Q: The target is a NUDIX hydrolase from Streptomyces, a member of a family that typically cleaves nucleoside diphosphates linked to other groups. The sequence used here may be one domain of it.
Target: MHEDTDYAAPGHRRIGGQLLIRNDAGHVLLVRPSYKPGWIMPGGGALPDEGALAAASREAHQETSLTIKVRRFLLVDRIPANPESGAVEGYNVVFDGGVLAADAISEITLPKARPGREPELLDFKFVHPDDLVAHCEPYHLRRVTAALAVLTNALAPQYLELGRPVTNLDEEHGRA
The starting binder is an antibody Fv, a VH paired with a VL.
Starting design: VH: DVQLQESGPGLVKPSQSLSLTCSVTGYSITGPFAWNWIRQFPGNKLEWMGYILYEEQTSYNPSLKNRVSITRDTSKNQFFLKLNSVTAEDTARYYCTRMGVEDSYWGQGTLVTVSA VL: DIVMTQSQKFMSTSVGDRVSITCKASQNVEDYLAWYQQKPGQSPKLLIYSASNRYTGVPDRFTGSGSGTDFTLTINNMKSEDLADYFCQQISSTPYTFGAGTKLELK

In silico complex, binder last:
Amino acid sequence: MHEDTDYAAPGHRRIGGQLLIRNDAGHVLLVRPSYKPGWIMPGGGALPDEGALAAASREAHQETSLTIKVRRFLLVDRIPANPESGAVEGYNVVFDGGVLAADAISEITLPKARPGREPELLDFKFVHPDDLVAHCEPYHLRRVTAALAVLTNALAPQYLELGRPVTNLDEEHGRA
Amino acid sequence: DVQLQESGPGLVKPSQSLSLTCSVTGYSITGPFAWNWIRQFPGNKLEWMGYILYEEQTSYNPSLKNRVSITRDTSKNQFFLKLNSVTAEDTARYYCTRMGVEDSYWGQGTLVTVSA
Amino acid sequence: DIVMTQSQKFMSTSVGDRVSITCKASQNVEDYLAWYQQKPGQSPKLLIYSASNRYTGVPDRFTGSGSGTDFTLTINNMKSEDLADYFCQQISSTPYTFGAGTKLELK
């Protein structure tokens, strides 16, 4: 059992933190990265020895210029490695970032690009939940939708893989 | 604007099943909300009967002792109540709702009378 | 099941009064508490969500307070249009449950 793991040199996993942030109409704040398809919740990867909550707060601030109070834990979404893109496997932790008032929204500022380079974020938008399908890649659509469901229906926090609830051990073992 | 409207027979005989439809406009029932049935008895008591979530997970009031089922048809943007083995005690005004932590939308309600 | 108790079924009041309606939960529901208003022939309408937040369009004379097990809906400067039944509801856990209601009447 333990012979396949090394406690001194564990496997590498990316840890990310994201915030579910809404306006007072309940629309979801999404950002458009330049480096991958689709719109995503604000957030990003944790630094070494940084927790997912701290990463969510830090990255959301870098991406919006606002100080966002991080609230309850909503879900964890495990993402497998992507051999085609070279992306490593990881876990994304989603927290509630609350509701922004109109005056805070007017102050959102995307980070500036370095000279001669494309900005890391191209745009931001508040998206009605019915329109998420037109903005998000399927796995991220499922993640945002699940985060909203946990928040708006007072559900227990969820564990997801590729945005899907893991509810059947036979399906999980069959894929192993 | 989210609007909900109940429909179905107003009179049901004892021991039969009550079936109601909620037609939703202004929002997709595949959105991340719970779609509920609530009834109000004579004397104004309100009882939550159950919900169906956007992924078709359901939760039912145990007081209904497995007599209730809630289903949906996303192509028609409708969800349904079925209550089996009804008695006169099931006479009530039945509402469908999108009810969450921060908002609540209700239909007008439909009166269902259970009588021989 | 979490029992929601509204100890007064009726309350007599006058226009201009400050009115307080109480609701007690049998277990801690945190702030997962809503207040509804219902007038004859109408469906319930949400007034207060999360114990203290006014829903859109609700006049500021309505305030909610409390957390945990003890909750209060207060109407400042009561108006004739506020004569209605008032229900509290918990959505902390299923089955979601309502209080029996408090009817607000003129003296």
Where on the target does it sit?

A: It sits mainly on a helical stretch from T145 to N153, with P129 from another helix close by. Around these lie A154, L155, P165, T167, L169 and D170 in loops, Q158 in a strand, and R72 in a separate loop. Much of this surface is nonpolar, with polar groups at its edges. Residues are numbered sequentially along each chain, not by an antibody scheme. The structures are computed, and so are the outcomes: each is a predicted change in binding, not a measurement.

Q: What does the starting design do there, and how are trials compared?

A: VH does most of the work. In CDR-H1, P32 lies against the helix; in CDR-H2, Y54 contacts T145 and A149; in CDR-H3, V101 and T152 hydrogen-bond backbone to backbone. VL Y32 rests on A154. Each trial alters the incumbent, the best design so far, and replaces it only if predicted to be better.

Q: Trial 1 is VH P32F, in CDR-H1. What happens?

A: The change is favored by the calculation, so F32 joins the incumbent. P32 contacts T145, L148 and A149, and its backbone hydrogen-bonds to T152 and N153. F32 keeps only the N153 bond but lies against P129, L148, A149 and T152. A larger, aromatic side chain probably covers more of this nonpolar surface. The gain comes despite the loss of a salt bridge between VH E102 and target R22.

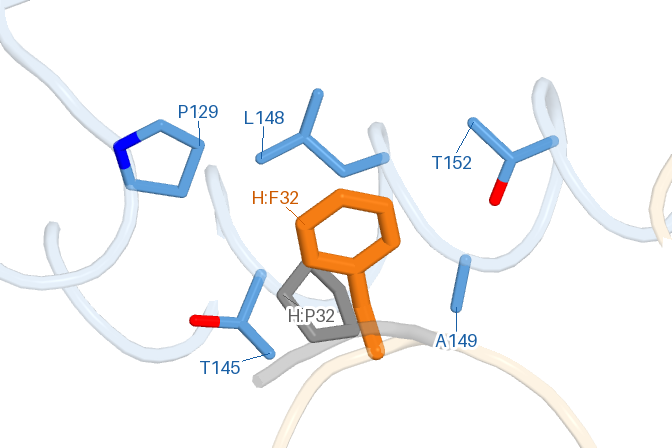
VH P32F with target residues P129, T145, L148, A149 and T152: old side chain gray, new one orange, target residues blue. Only one of the repeated predictions is pictured each time, with dashes for its possible hydrogen bonds; some don't hold up in repeat predictions, and the text doesn't count them.

Q: Trial 2 moves to CDR-H3, with VH V101P. Does proline work there?

A: It is predicted to diminish binding severely, and V101 stays. V101 shares backbone hydrogen bonds with T152 and touches T152 and A154 with its side chain. With P101 the model settles on no dependable placement, so there are no new contacts to interpret. Proline lacks the backbone N–H of other residues, which likely makes it a poor fit for a position that relies on backbone bonding.

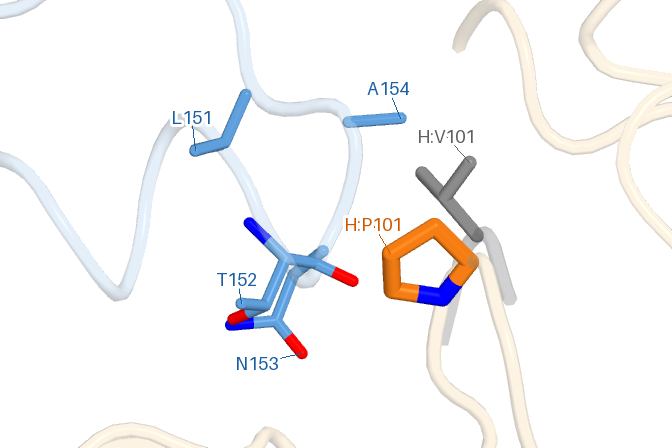
VH V101P beside target residues L151, T152, N153 and A154.

Q: Trial 3 is next door: VH G100H. What does a side chain do where there was none?

A: The histidine variant is expected to be a far weaker binder, so the incumbent keeps G100. That glycine only grazes T152, and H100 has no reliably modelled position. The added bulk may simply not fit in this tight part of the loop.

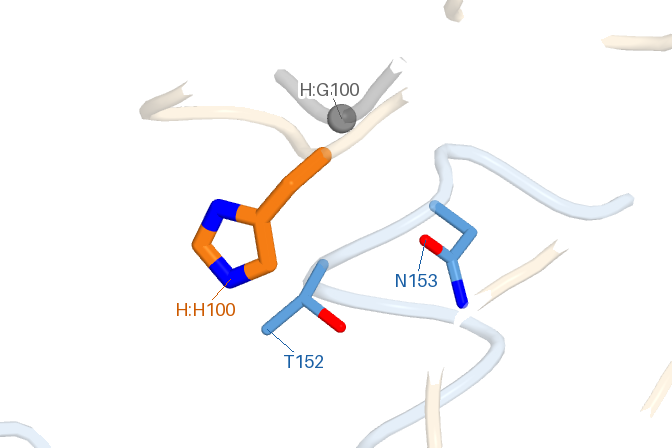
VH G100H near target residues T152 and N153.

Q: Trial 4 turns to CDR-L1 and makes two changes together, VL D31R and VL Y32R. How do they fare?

A: The pair is strongly disfavored by the calculation and is dropped. D31 has no lasting contact with the target, while Y32 hydrogen-bonds to R72 and rests on A154. Neither arginine is placed dependably. Two added positive charges near the positive R72 probably repel it, though the trial can't say which change costs more.

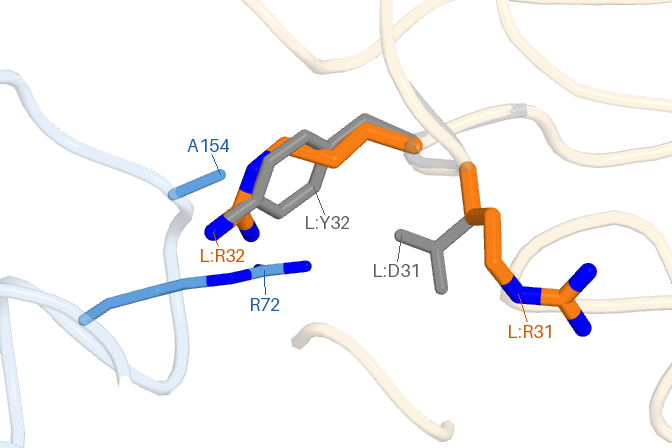
VL D31R and Y32R, laid onto the earlier design's pose, with target residues R72 and A154.

Q: Trial 5 pairs VH Y51F, in CDR-H2, with VL Y96H, in CDR-L3. What is the result?

A: The double variant is predicted to bind more tightly and becomes the incumbent. Y51 contacts L155; F51 contacts both L155 and L169. Y96 gives up a hydrogen bond to the backbone of N153, and H96 finds no steady replacement. Nearby, VH Y54 now hydrogen-bonds to the backbone of A146, and VH E55 forms a salt bridge with R164. Removing tyrosine's hydroxyl may suit the two leucines, but the gain belongs to the pair.

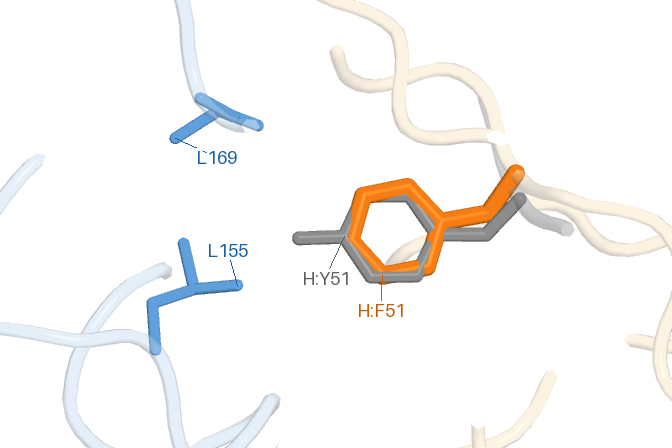
VH Y51F facing target residues L155 and L169.

Q: Trial 6 combines VH F33M, in CDR-H1, with VL S92F, in CDR-L3. Is there an effect?

A: Predicted binding is essentially unchanged, so neither change is kept. F33 lies against T152, whereas M33 makes only slight contact with T152 and N153. S92 skims A154, while F92 reaches R175. The side-chain bond from Y54 to A146 also disappears. One contact weakens as another appears, which may be why the result is level.

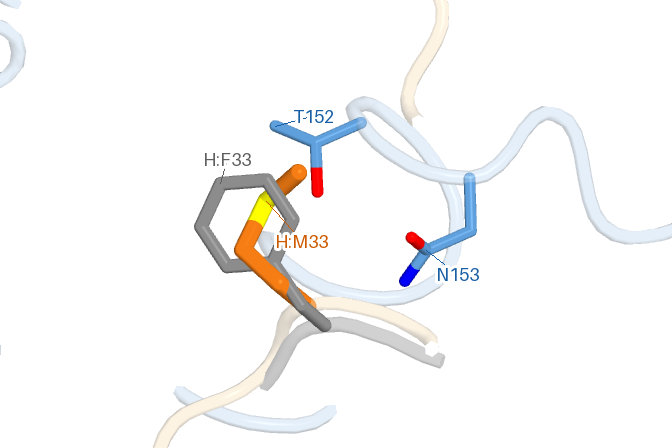
VH F33M with target residues T152 and N153.

Q: Trial 7 makes two changes in CDR-H2, VH F51Y and VH Y54L. What follows?

A: The calculation sees no real difference, and the incumbent stands. Y51 only brushes L155, where F51 meets L155 and L169. L54 keeps T145 but loses A146 and A149, along with the hydrogen bond to the A146 backbone. Thinner contacts would suggest a weaker binder, so they don't explain this result.

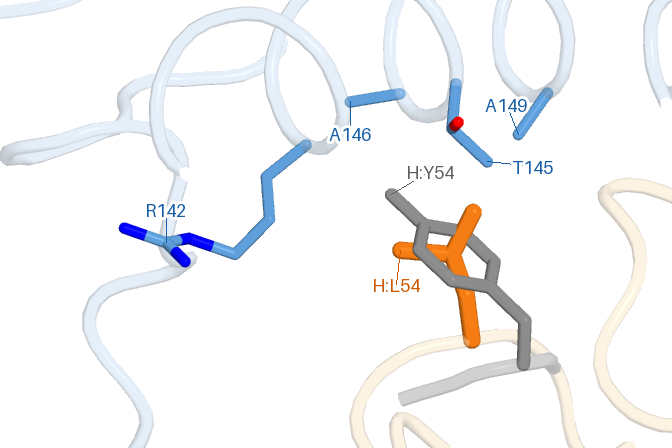
VH Y54L near target residues R142, T145, A146 and A149.

Q: Trial 8 is VH S59R, also in CDR-H2. D170 is acidic, so does arginine help?

A: It is predicted neither to boost nor to diminish binding noticeably, and S59 remains. The serine hydrogen-bonds to D170; R59 bonds to the backbone of L169 instead and shows no salt bridge with D170. Swapping one polar contact for another may leave little net change. F51 also loses L169, and Y54 loses A149 and its bond to A146, without a visible penalty.

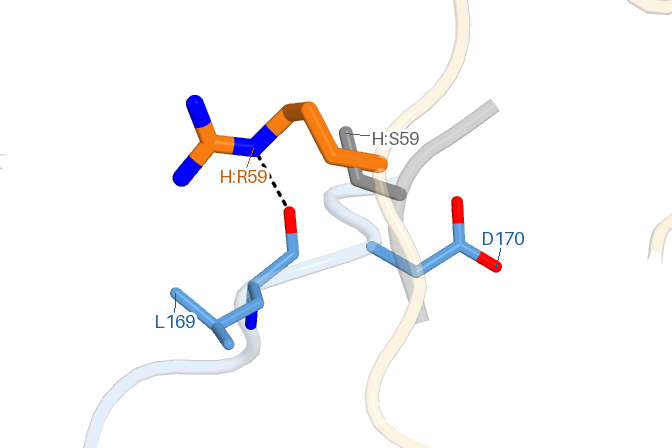
VH S59R with target residues L169 and D170.

Q: Trial 9 joins VH A34L, in CDR-H1, to VH M99Y, in CDR-H3. Do larger side chains pay off?

A: This pair is expected to be a weaker binder, so both changes are left out. A34 touches N153 and hydrogen-bonds to it through its backbone. L34 keeps the touch but loses the bond. M99 and Y99 alike make only light contact with N153. Leucine's extra size may disturb the backbone contact, but the two changes aren't tested apart.

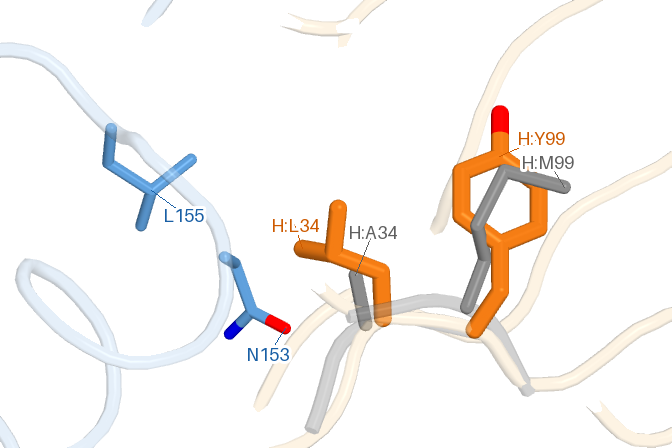
VH A34L and M99Y around target residues N153 and L155.

Q: Trial 10 returns to the first position with VH F32S, alongside VL T94D in CDR-L3. What does the model say?

A: It predicts weaker binding, and the incumbent is retained. S32 keeps the backbone bond to N153 and touches T145, L148 and A149, but loses P129 and T152. T94 hydrogen-bonds to H173; D94 has no steady partner. A34, F51 and Y54 each lose a contact too. Serine is small and polar, so it likely covers this nonpolar surface less well, though T94D may share the blame.

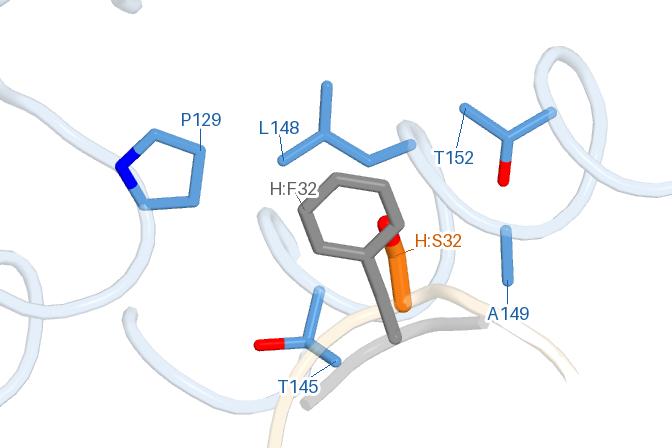
VH F32S with target residues P129, T145, L148, A149 and T152.

Q: Trial 11 changes two neighbors in CDR-H2, VH Q57R and VH T58H. How does the pair do?

A: It is predicted to boost binding, and both changes enter the incumbent. Q57 lies against P165 and L169. R57 keeps both and adds hydrogen bonds to Q158 and to the backbone of T167. H58, like T58, makes only light contact, near L169 and D170. VH L53 gains L169, while E55 loses its salt bridge with R164. Arginine's long, polar-tipped side chain can plausibly serve both kinds of contact, but T58H isn't tested alone.

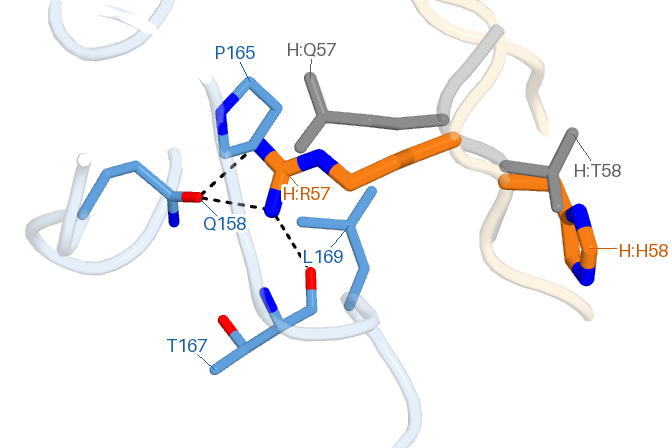
VH Q57R and T58H with target residues Q158, P165, T167 and L169.

Q: Trial 12 is VH Y60L, further along CDR-H2. Does losing the ring matter?

A: Not measurably in the prediction: the two designs come out about level, and Y60 stays. Both residues hydrogen-bond to D170 through the backbone, which probably makes the side chain less important. L53 does lose L155 and L169, and Y54 loses A149, yet the outcome doesn't register it.

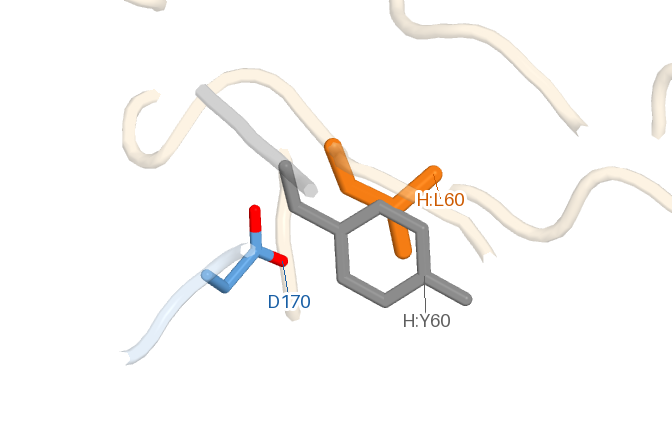
VH Y60L beside target residue D170.

Q: Trial 13 tries VH F51M with VH H58F. Can methionine stand in for phenylalanine?

A: The combination is disfavored by the calculation and goes no further. F51 lies against L169, while M51 only skims L155 and L169. F58 touches L169 and D170 as lightly as H58 does. L53 also loses L155, and Y54 loses A149. Methionine lacks the aromatic ring, which may weaken the contact, but H58F could contribute.

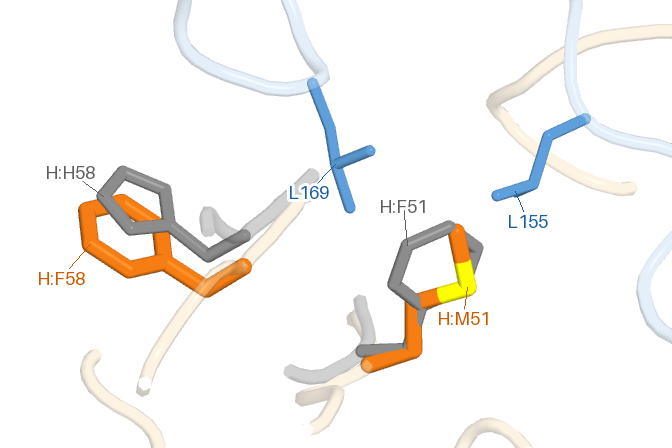
VH F51M and H58F with target residues L155 and L169.

Q: Trial 14 pairs VH F33W with VH E55V. Is a bigger ring better over T152?

A: The variant is predicted to bind more weakly, so F33 and E55 are kept. W33 still lies against T152, and V55 grazes P165 just as E55 does. The visible losses are elsewhere: VH S59 loses its hydrogen bond to D170, and VL I91 loses A154. The contacts don't show which change is responsible.

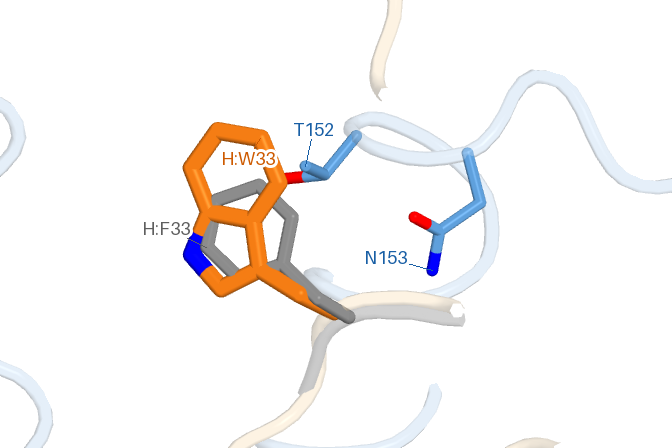
VH F33W with target residues T152 and N153.

Q: Trial 15 combines VH Y54V with VH G100E. What becomes of the helix contact?

A: It vanishes, in a pair expected to be a weaker binder than the incumbent, which stays in place. Y54 touches T145 and A149; V54 holds no steady contact, probably because it is too small. E100 only grazes T152 and N153. F33 loses T152, and L53 loses L155 and L169. The two changes can't be separated.

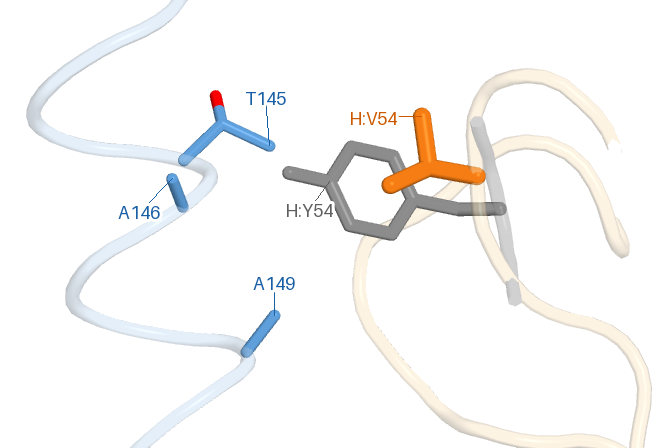
VH Y54V near target residues T145, A146 and A149.

Q: Which design is best overall, then?

A: The incumbent from trial 11. It carries VH P32F, Y51F, Q57R and T58H, plus VL Y96H, and is predicted to bind far more tightly than the start.
Final design: VH: DVQLQESGPGLVKPSQSLSLTCSVTGYSITGFFAWNWIRQFPGNKLEWMGFILYEERHSYNPSLKNRVSITRDTSKNQFFLKLNSVTAEDTARYYCTRMGVEDSYWGQGTLVTVSA VL: DIVMTQSQKFMSTSVGDRVSITCKASQNVEDYLAWYQQKPGQSPKLLIYSASNRYTGVPDRFTGSGSGTDFTLTINNMKSEDLADYFCQQISSTPHTFGAGTKLELK

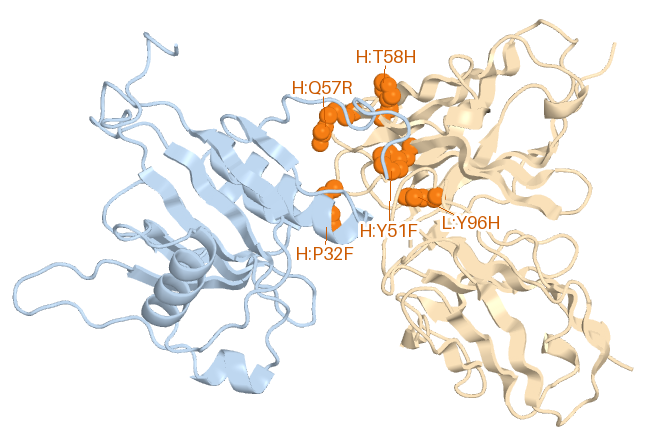
The whole final complex, with the target pale blue, the binder pale orange and the side chains that differ from the start as orange spheres.

Q: What does this target want from a binder?

A: The predictions favor a mostly nonpolar VH surface against the helix, with polar contacts at its edge. Position 32 has the clearest lesson: phenylalanine beats proline when changed alone, and serine does worse, though alongside another change. At 51, phenylalanine reaches the leucines well, but its advantage is unproven, since tyrosine returns without a net cost in one pair. At 54, a side chain large enough to reach T145 seems useful: leucine is tolerated in a pair, while valine appears in a weaker one.

At 57, arginine looks valuable for joining P165 and L169 to Q158 and T167, though it was tested only with T58H. Position 59 accepts serine or arginine, and 60 accepts tyrosine or leucine while its backbone holds D170.

In CDR-H3, keep V101 for its backbone pairing with T152 and avoid proline there. Keep G100 small: histidine alone is strongly disfavored, and glutamate appears in a weaker pair. In CDR-H1, A34 is best left small, with the same caution about paired changes; at 33, neither methionine nor tryptophan shows a gain over phenylalanine. In VL, keep Y32 near R72 and A154, and avoid adding positive charge there.